# Side-chain changes in a helical minibinder against MJ0298

The surface that the binder covers on MJ0298, an uncharacterized protein from Methanocaldococcus jannaschii, is largely hydrophobic, with phenylalanine and leucine side chains presented by both loops and helices. The binder, 69 residues long, lays two helices across it. All structures and binding outcomes described here come from computation, not from measurement.

Target sequence: MKALILYKSIHHKNTEKIAKTIADELNADIYNIDKVSPDIIENYDLIGFGSGIYFGKHHKSIFKFLDKISKTNKKAFIFSTAGFPFLKSMFHKELRDKLKSKGFEILGEFCCKGYHTYGIFKLFGGLNKNHPNEDDIKKAKEFAKSILKN

Starting binder sequence: SRLEELLKALPELFKFSYNMLKMAIDFYKESDESKKEEALKNLIRLIKFFADMFKPLIEMIKEAIEEEQ

Modelled complex:
């Protein structure tokens, strides 16, 4: 199964770190989603989509990319880094629905803590300082292995 | 000053917490019956997170007041 990971990462490289970990485990090609044409997905069987969480959902770049592709029957997975990873189901809802509307079969979803320094959290030294950490990386590897078993 | 920064950031904390709680409440209301228990549990965790922020925030404000004296 040929795998591709498309990610968007802005501050602190939270999501980039997780994307690279999953890509290494899957032996996947990896690109910043802003740097590739939608046509790239035609060369792959499995596509991972991931970003930080902004205003309760994935970064708009992910959705803009998906708007440009035709319906497919490819497999996908979703990942994110967030201030409150226990809210994964809520944060992933819009991307999950969008991928399903495009015909993707979603094999799994992953979310872990990411470091945030915006607003009031800057005064506390940030939210989730030092995350993603080694335990988060280990869980990302376990998630990637679970995707391979599909 | 540090006090001025804290007082300036306080309304932003309430705005952020309001928006997060509203999204979590809406998600709970829209969740299928099979998922409502988990959604409610997560809403409670979010409420607890914001409630637990108040004690250290009060201490930071007290310290900042002392620094100006």
């Amino acid at each position: 199964m040929k795998a591709l990971i498309l990610y968007k990462s802005i501050h602190h490289k939270n999501t980039e770190k997780i994307a690279k970990t999953i890509a290494d485990e899957l032996n996947a090609d990896i690109y910043n989603i802003d740097k590739v044409s939608p046509d790239i997905i035609e060369n792959y069987d499995l596509i991972g989509f991931g970003s930080g969480i902004y205003f309760g959902k994935h970064h708009k770049s992910i959705f803009k990319f998906l708007d440009k592709i035709s319906k497919t029957n490819k497999k996908a997975f979703i990942f994110s880094t967030a201030g409150f990873p226990f809210l994964k189901s809520m944060f992933h809802k819009e991307l999950r629905d969008k991928l399903k509307s495009k015909g993707f079969e979603i094999l799994g979803e992953f979310c872990c803590k990411g470091y945030h320094t915006y607003g009031i959290f800057k005064l506390f030294g940030g939210l989730n300082k030092n995350h993603p950490n080694e335990d988060d990386i280990k869980k990302a590897k376990e998630f990637a292995k679970s995707i391979l078993k599909n | 000053s540090r006090l001025e920064e804290l007082l300036k950031a306080l309304p932003e904390l309430f705005k952020f917490s309001y928006n997060m709680l509203k999204m979590a409440i809406d998600f709970y209301k829209e969740s299928d019956e099979s998922k409502k228990e988990e959604a409610l549990k997560n809403l409670i965790r979010l409420i607890k997170f914001f409630a637990d922020m108040f004690k250290p925030l009060i201490e930071m404000i007290k310290e900042a007041i002392e620094e100006e004296q």

In the starting model, binder helix 1 runs from target I120, past F84, to the helix carrying S89, M90 and K93. Binder helix 2 returns from target loop residue F86 to L123 and F124. Every change below is made in the binder, and each design is built from and compared with the best design so far.

## Design 1: E5T and L46I

In helix 1, E5 only grazes target L123, whereas L46 in helix 2 rests against target loop residues F84, F86 and L87. The predicted effect is strongly negative, and the starting design is retained. The binder can no longer be placed reliably, so there are no new contacts to explain the result, and neither change can be blamed individually.

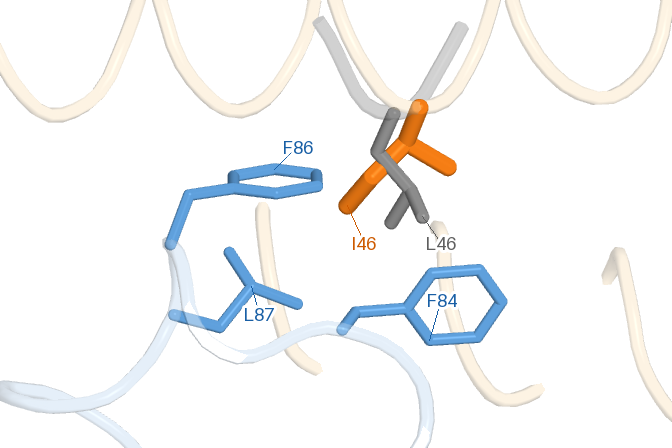
Binder change L46I beside target F84, F86 and L87, with the old side chain in gray, the new one in orange and target residues in blue. Only one of the repeated predictions is pictured each time, with dashes for its possible hydrogen bonds; the description keeps to bonds found in a majority of the models.

## Design 2: E5T and M53F

E5, at the fringe of target L123, is now changed along with M53, which lies against target F121 and F124 from helix 2. The pair is predicted to be neutral and is not kept. T5 meets L123, and F53 adds target I120 to the methionine's partners. Binder A9 and L57 also gain I120, but P56 loses F124 and M60 loses L123, so gains and losses may cancel.

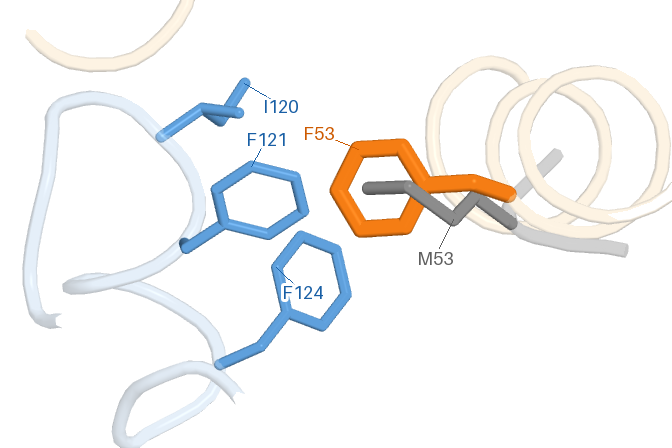
Binder change M53F with target I120, F121 and F124.

## Design 3: F16Y, A24Q, N42D and M53F

In helix 1, F16 contacts target F84, Y118 and F121, and A24 just reaches target M90. In helix 2, N42 leans on target F86 and hydrogen-bonds to its backbone, while M53 touches target F121 and F124. The modelled interaction gets slightly stronger, and all four changes are carried forward.

Q24 extends to target L87 and M90, and F53 adds target I120, as do binder A9 and L57. Y16 loses Y118, and D42 loses the hydrogen bond and most of its contact. The larger side chains at 24 and 53 may cover enough hydrophobic surface to outweigh these losses, but no single change can be credited.

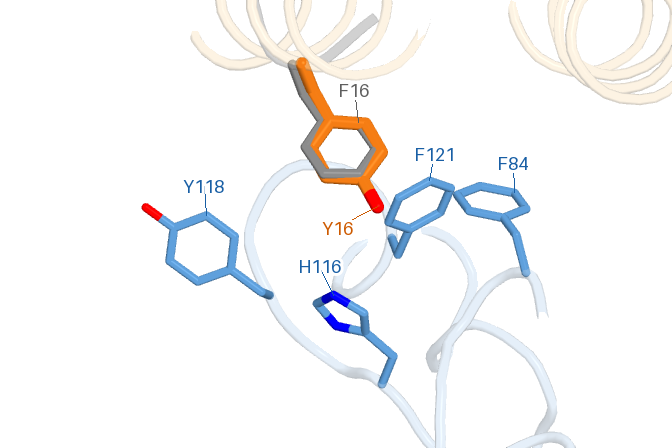
Binder change F16Y with target F84, H116, Y118 and F121.

## Design 4: R45Q and F49V

Both positions are in helix 2, where R45 lies along target F86 and F49 touches target F84, F121 and L127. This design is superior by the score and becomes the best design so far.

Q45 stays on F86, while V49 contacts F84 and F86. Binder F50 gains F84, and F53 and L57 lose target I120. The smaller valine may let helix 2 settle more comfortably against the target's aromatic loop, although this design does not separate the two changes.

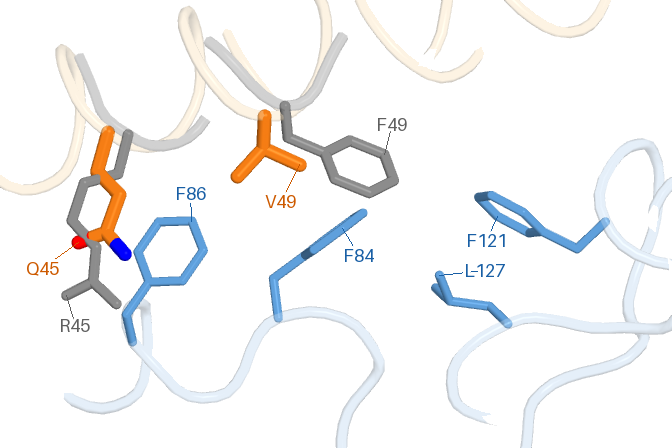
Binder changes F49V and R45Q with target F84, F86, F121 and L127.

## Design 5: D42N

D42, which only brushes target F86 and L87, reverts to asparagine. The change is predicted to be neutral, so aspartate stays. N42 recovers its contact with F86 and the backbone hydrogen bond; binder Y16 gains target Y118, and F50 loses target F84. The hydrogen bond may bring little net benefit because it replaces bonds to water.

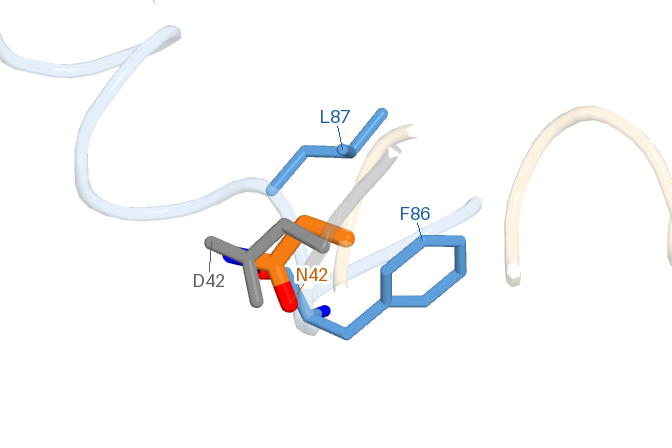
Binder change D42N with target F86 and L87.

## Design 6: M20F and F53L

M20 in helix 1 sits against target L87 and F91, and F53 against target F121 and F124. The modelled interaction is about as strong as before, and neither change is adopted. F20 adds target F84, whereas L53 keeps only F121. Binder M23 also loses target F55, and Q24 loses target M90. Either both hydrophobic replacements are tolerated or their effects offset each other.

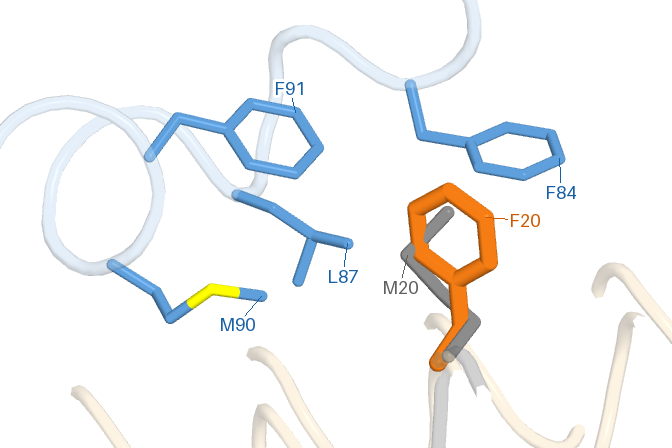
Binder change M20F with target F84, L87, M90 and F91.

## Design 7: D32K and Q45K

D32 lies in a binder loop with no persistent target contact, and Q45 rests on target F86. The predicted effect is negligible, and the best design so far stands. K32 stays clear of the target and K45 keeps F86, while binder Q24 loses target M90. The methylene groups of lysine probably cover the ring much as those of glutamine do.

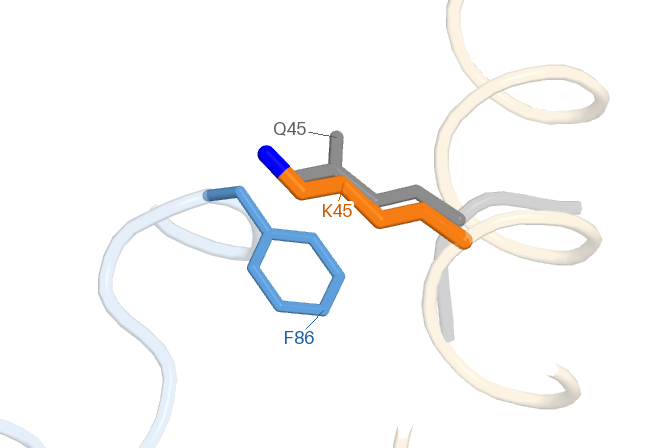
Binder change Q45K with target F86.

## Design 8: F27Y

F27 in helix 1 lies across target helix residues S89, M90 and K93. Tyrosine is expected neither to help nor to hurt, and phenylalanine is retained. Y27 has the same partners, which suggests that the ring makes the contact and that there is room for the hydroxyl.

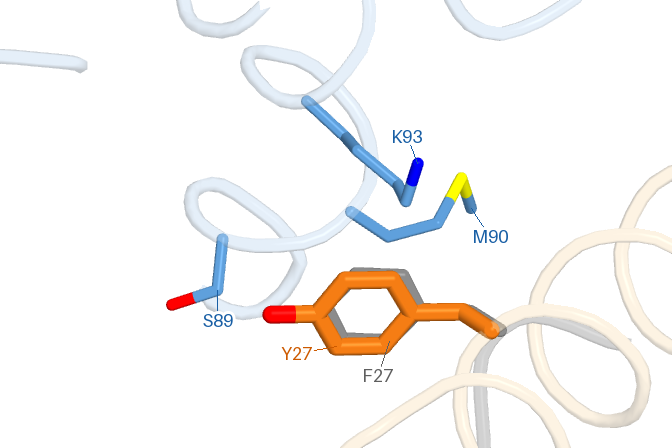
Binder change F27Y with target S89, M90 and K93.

## Design 9: P56E

P56 sits within helix 2 and, in the best design so far, makes no lasting contact with the target. Glutamate is predicted to be beneficial and is carried forward.

E56 lies against target F124, presumably through the nonpolar part of its side chain. Proline also lacks the amide hydrogen needed for helical hydrogen bonding, so replacing it may make the helix more regular. The gain belongs to this one change, but either mechanism could account for it.

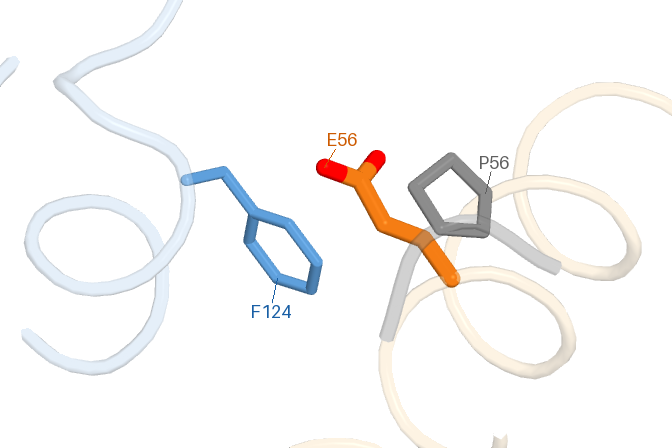
Binder change P56E with target F124.

## Design 10: A9W, D42I, Q45W and L46I

A9 in helix 1 lightly touches target I120 and L123. In helix 2, D42 skims target F86 and L87, Q45 contacts F86, and L46 contacts both. Together the changes are predicted to be strongly deleterious, and they are discarded. No dependable bound arrangement emerges. The bulky tryptophans might crowd the interface, but the cause cannot be isolated.

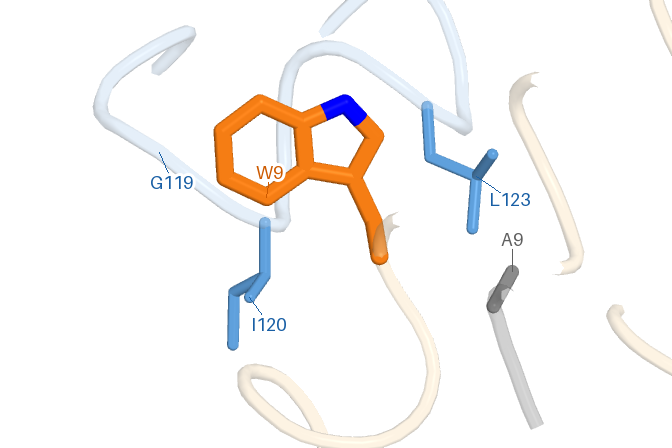
Binder change A9W with target G119, I120 and L123.

## Design 11: L46I

L46, which rests on target F86 and L87, is now changed alone. The design is about level by the score, and leucine stays. I46 keeps both partners. Binder L6, E30 and D42 gain target L123, K93 and F86, respectively, while Y16, M23 and Q24 lose target F84, F55 and L87.

Isoleucine is thus tolerated here, so the large predicted losses in designs 1 and 10 probably involve the accompanying changes or the surrounding sequence.

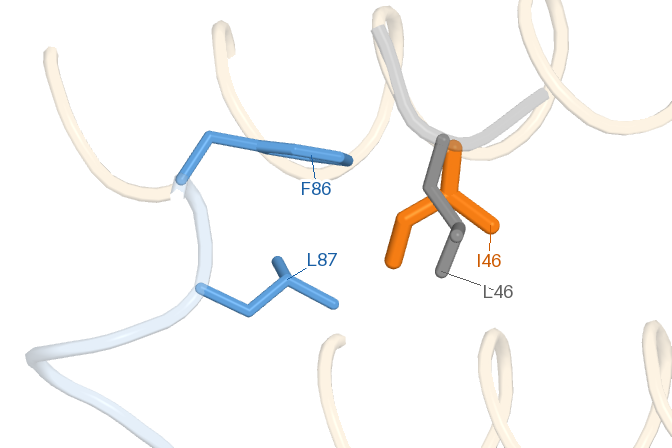
Binder change L46I with target F86 and L87.

## Design 12: F27G

This change removes the side chain that spans target S89, M90 and K93. The modelled interaction gets much weaker, and F27 is kept. The glycine variant has no well-defined position on the target. Since tyrosine is tolerated, the ring plausibly anchors this end of the interface, though flexible glycine may also destabilize helix 1.

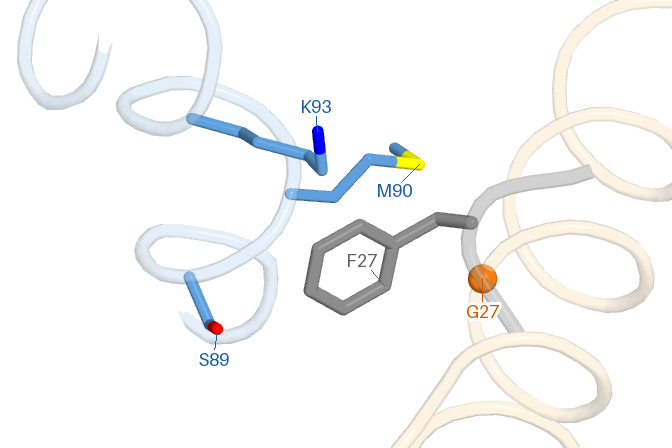
Binder change F27G with target S89, M90 and K93.

## Design 13: R2V, F27I, F53V and L57W

R2 and L57 make only glancing contact with target L123 and F124, respectively. F27 covers target S89, M90 and K93, and F53 meets target F84, F121 and F124. The combination is expected to hurt severely and is dropped. The binder's placement is too uncertain for contacts to be assigned. Trading two interface rings for smaller, β-branched side chains is a plausible cause, but the other changes may contribute.

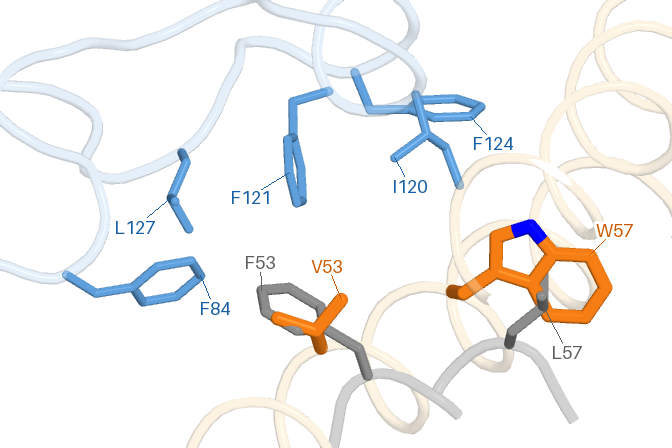
Binder changes F53V and L57W with target F84, I120, F121, F124 and L127.

## Design 14: Q45R

Q45, lying on target F86, returns to the starting arginine. The reversion is predicted to be neutral and is not adopted. R45 still contacts F86, and binder Q24 loses target M90. Because arginine and glutamine perform alike here, F49V is the likelier source of the gain in design 4.

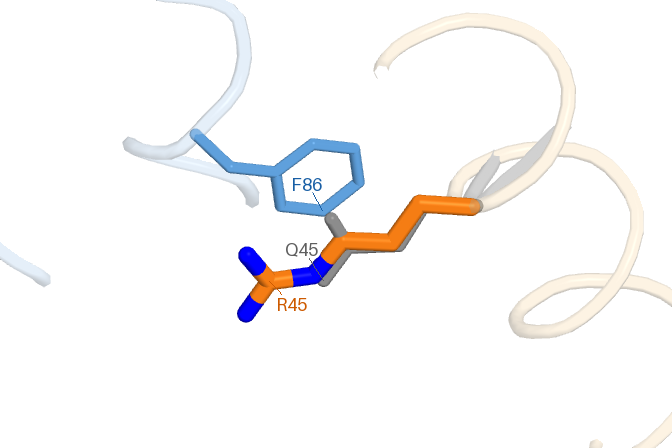
Binder change Q45R with target F86.

## Design 15: A9G, F27Y, V49I and F53A

In helix 1, A9 grazes target I120 and L123, and F27 contacts target S89, M90 and K93. In helix 2, V49 meets target F84 and F86, and F53 meets target F84, F121 and F124. The design is inferior by the score, and none of its changes is kept.

G9, Y27 and I49 preserve their predecessors' partners, but A53 retains only a faint contact with F124. Binder M20 loses F84, while D42 gains F86. Removing the ring at 53 probably leaves the target's phenylalanines poorly covered, although this change is not tested alone.

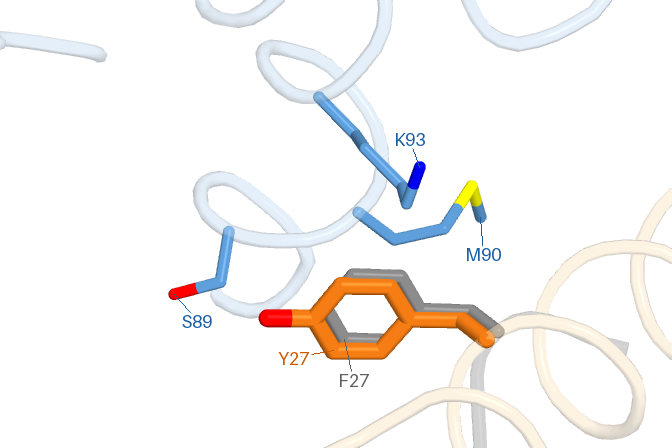
Binder change F27Y with target S89, M90 and K93.

## Design 16: A9G

A9, at the margin of target I120 and L123, becomes glycine with no other change. The modelled interaction is essentially unchanged, and alanine remains. G9 keeps the same light contacts, binder E5 gains L123, and Y16 hydrogen-bonds to target Y118. The methyl group appears dispensable, so with F27Y also neutral, the loss in design 15 points to F53A, V49I or a combined effect.

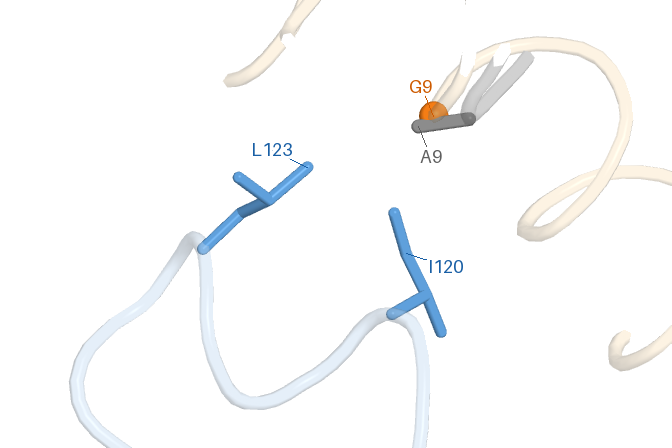
Binder change A9G with target I120 and L123.

## Design 17: Q45I and I58L

Q45 contacts target F86, while I58, further along helix 2, has no consistent target partner. The predicted effect is neutral, and neither change is retained. I45 lies on F86 and L58 stays out of the interface; binder L6 gains target L123, and Q24 loses target M90. Extra hydrophobicity at 45 seems to add little to the contact that glutamine already makes.

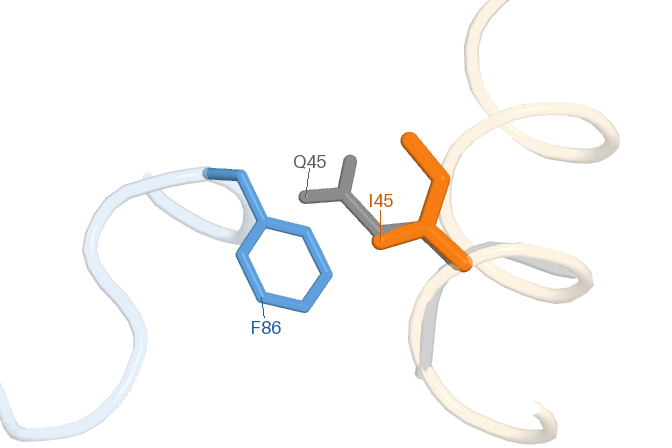
Binder change Q45I with target F86.

## The overall best design

Design 9 is the best overall, carrying F16Y, A24Q, N42D, R45Q, F49V, M53F and P56E. It is far superior to the start by the computed score, and its interface is predicted with moderate confidence.

Final binder sequence: SRLEELLKALPELFKYSYNMLKMQIDFYKESDESKKEEALKDLIQLIKVFADFFKELIEMIKEAIEEEQ

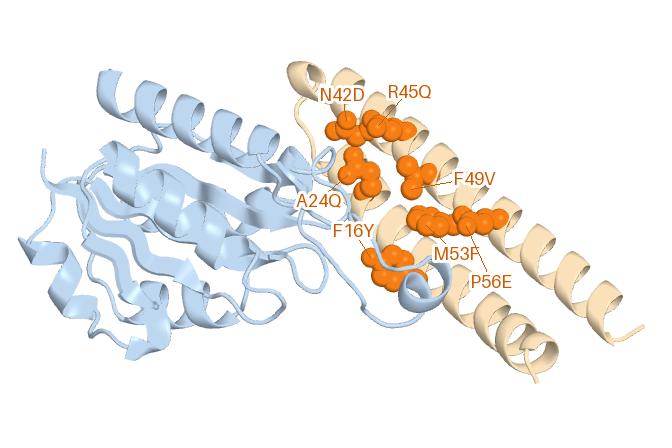
The whole final complex, with the target in pale blue, the binder in pale orange and side chains that differ from the start as orange spheres.

## What this target wants from a binder

The predictions favor a broad hydrophobic face with an aromatic ring, phenylalanine or tyrosine, at binder position 27 against target S89, M90 and K93. In the middle, binder Y16, M20, L46, V49 and F50 together cover target F84, F86, L87 and F91, with M23 and Q24 extending the face to target M90. Valine appears preferable to phenylalanine at 49. Position 53 seems to need a sizeable hydrophobic residue beside target F121 and F124, and glutamate is favored over proline at 56.

Other binder positions are more permissive. Position 45 keeps its contact with target F86 as glutamine, arginine, lysine or isoleucine, and 42 accepts aspartate or asparagine, with no evident reward for the hydrogen bond.

The predictions most clearly disfavor glycine at 27. Alanine or valine at 53, isoleucine at 27 and tryptophan at 9, 45 or 57 also call for caution, although each occurs only alongside other changes.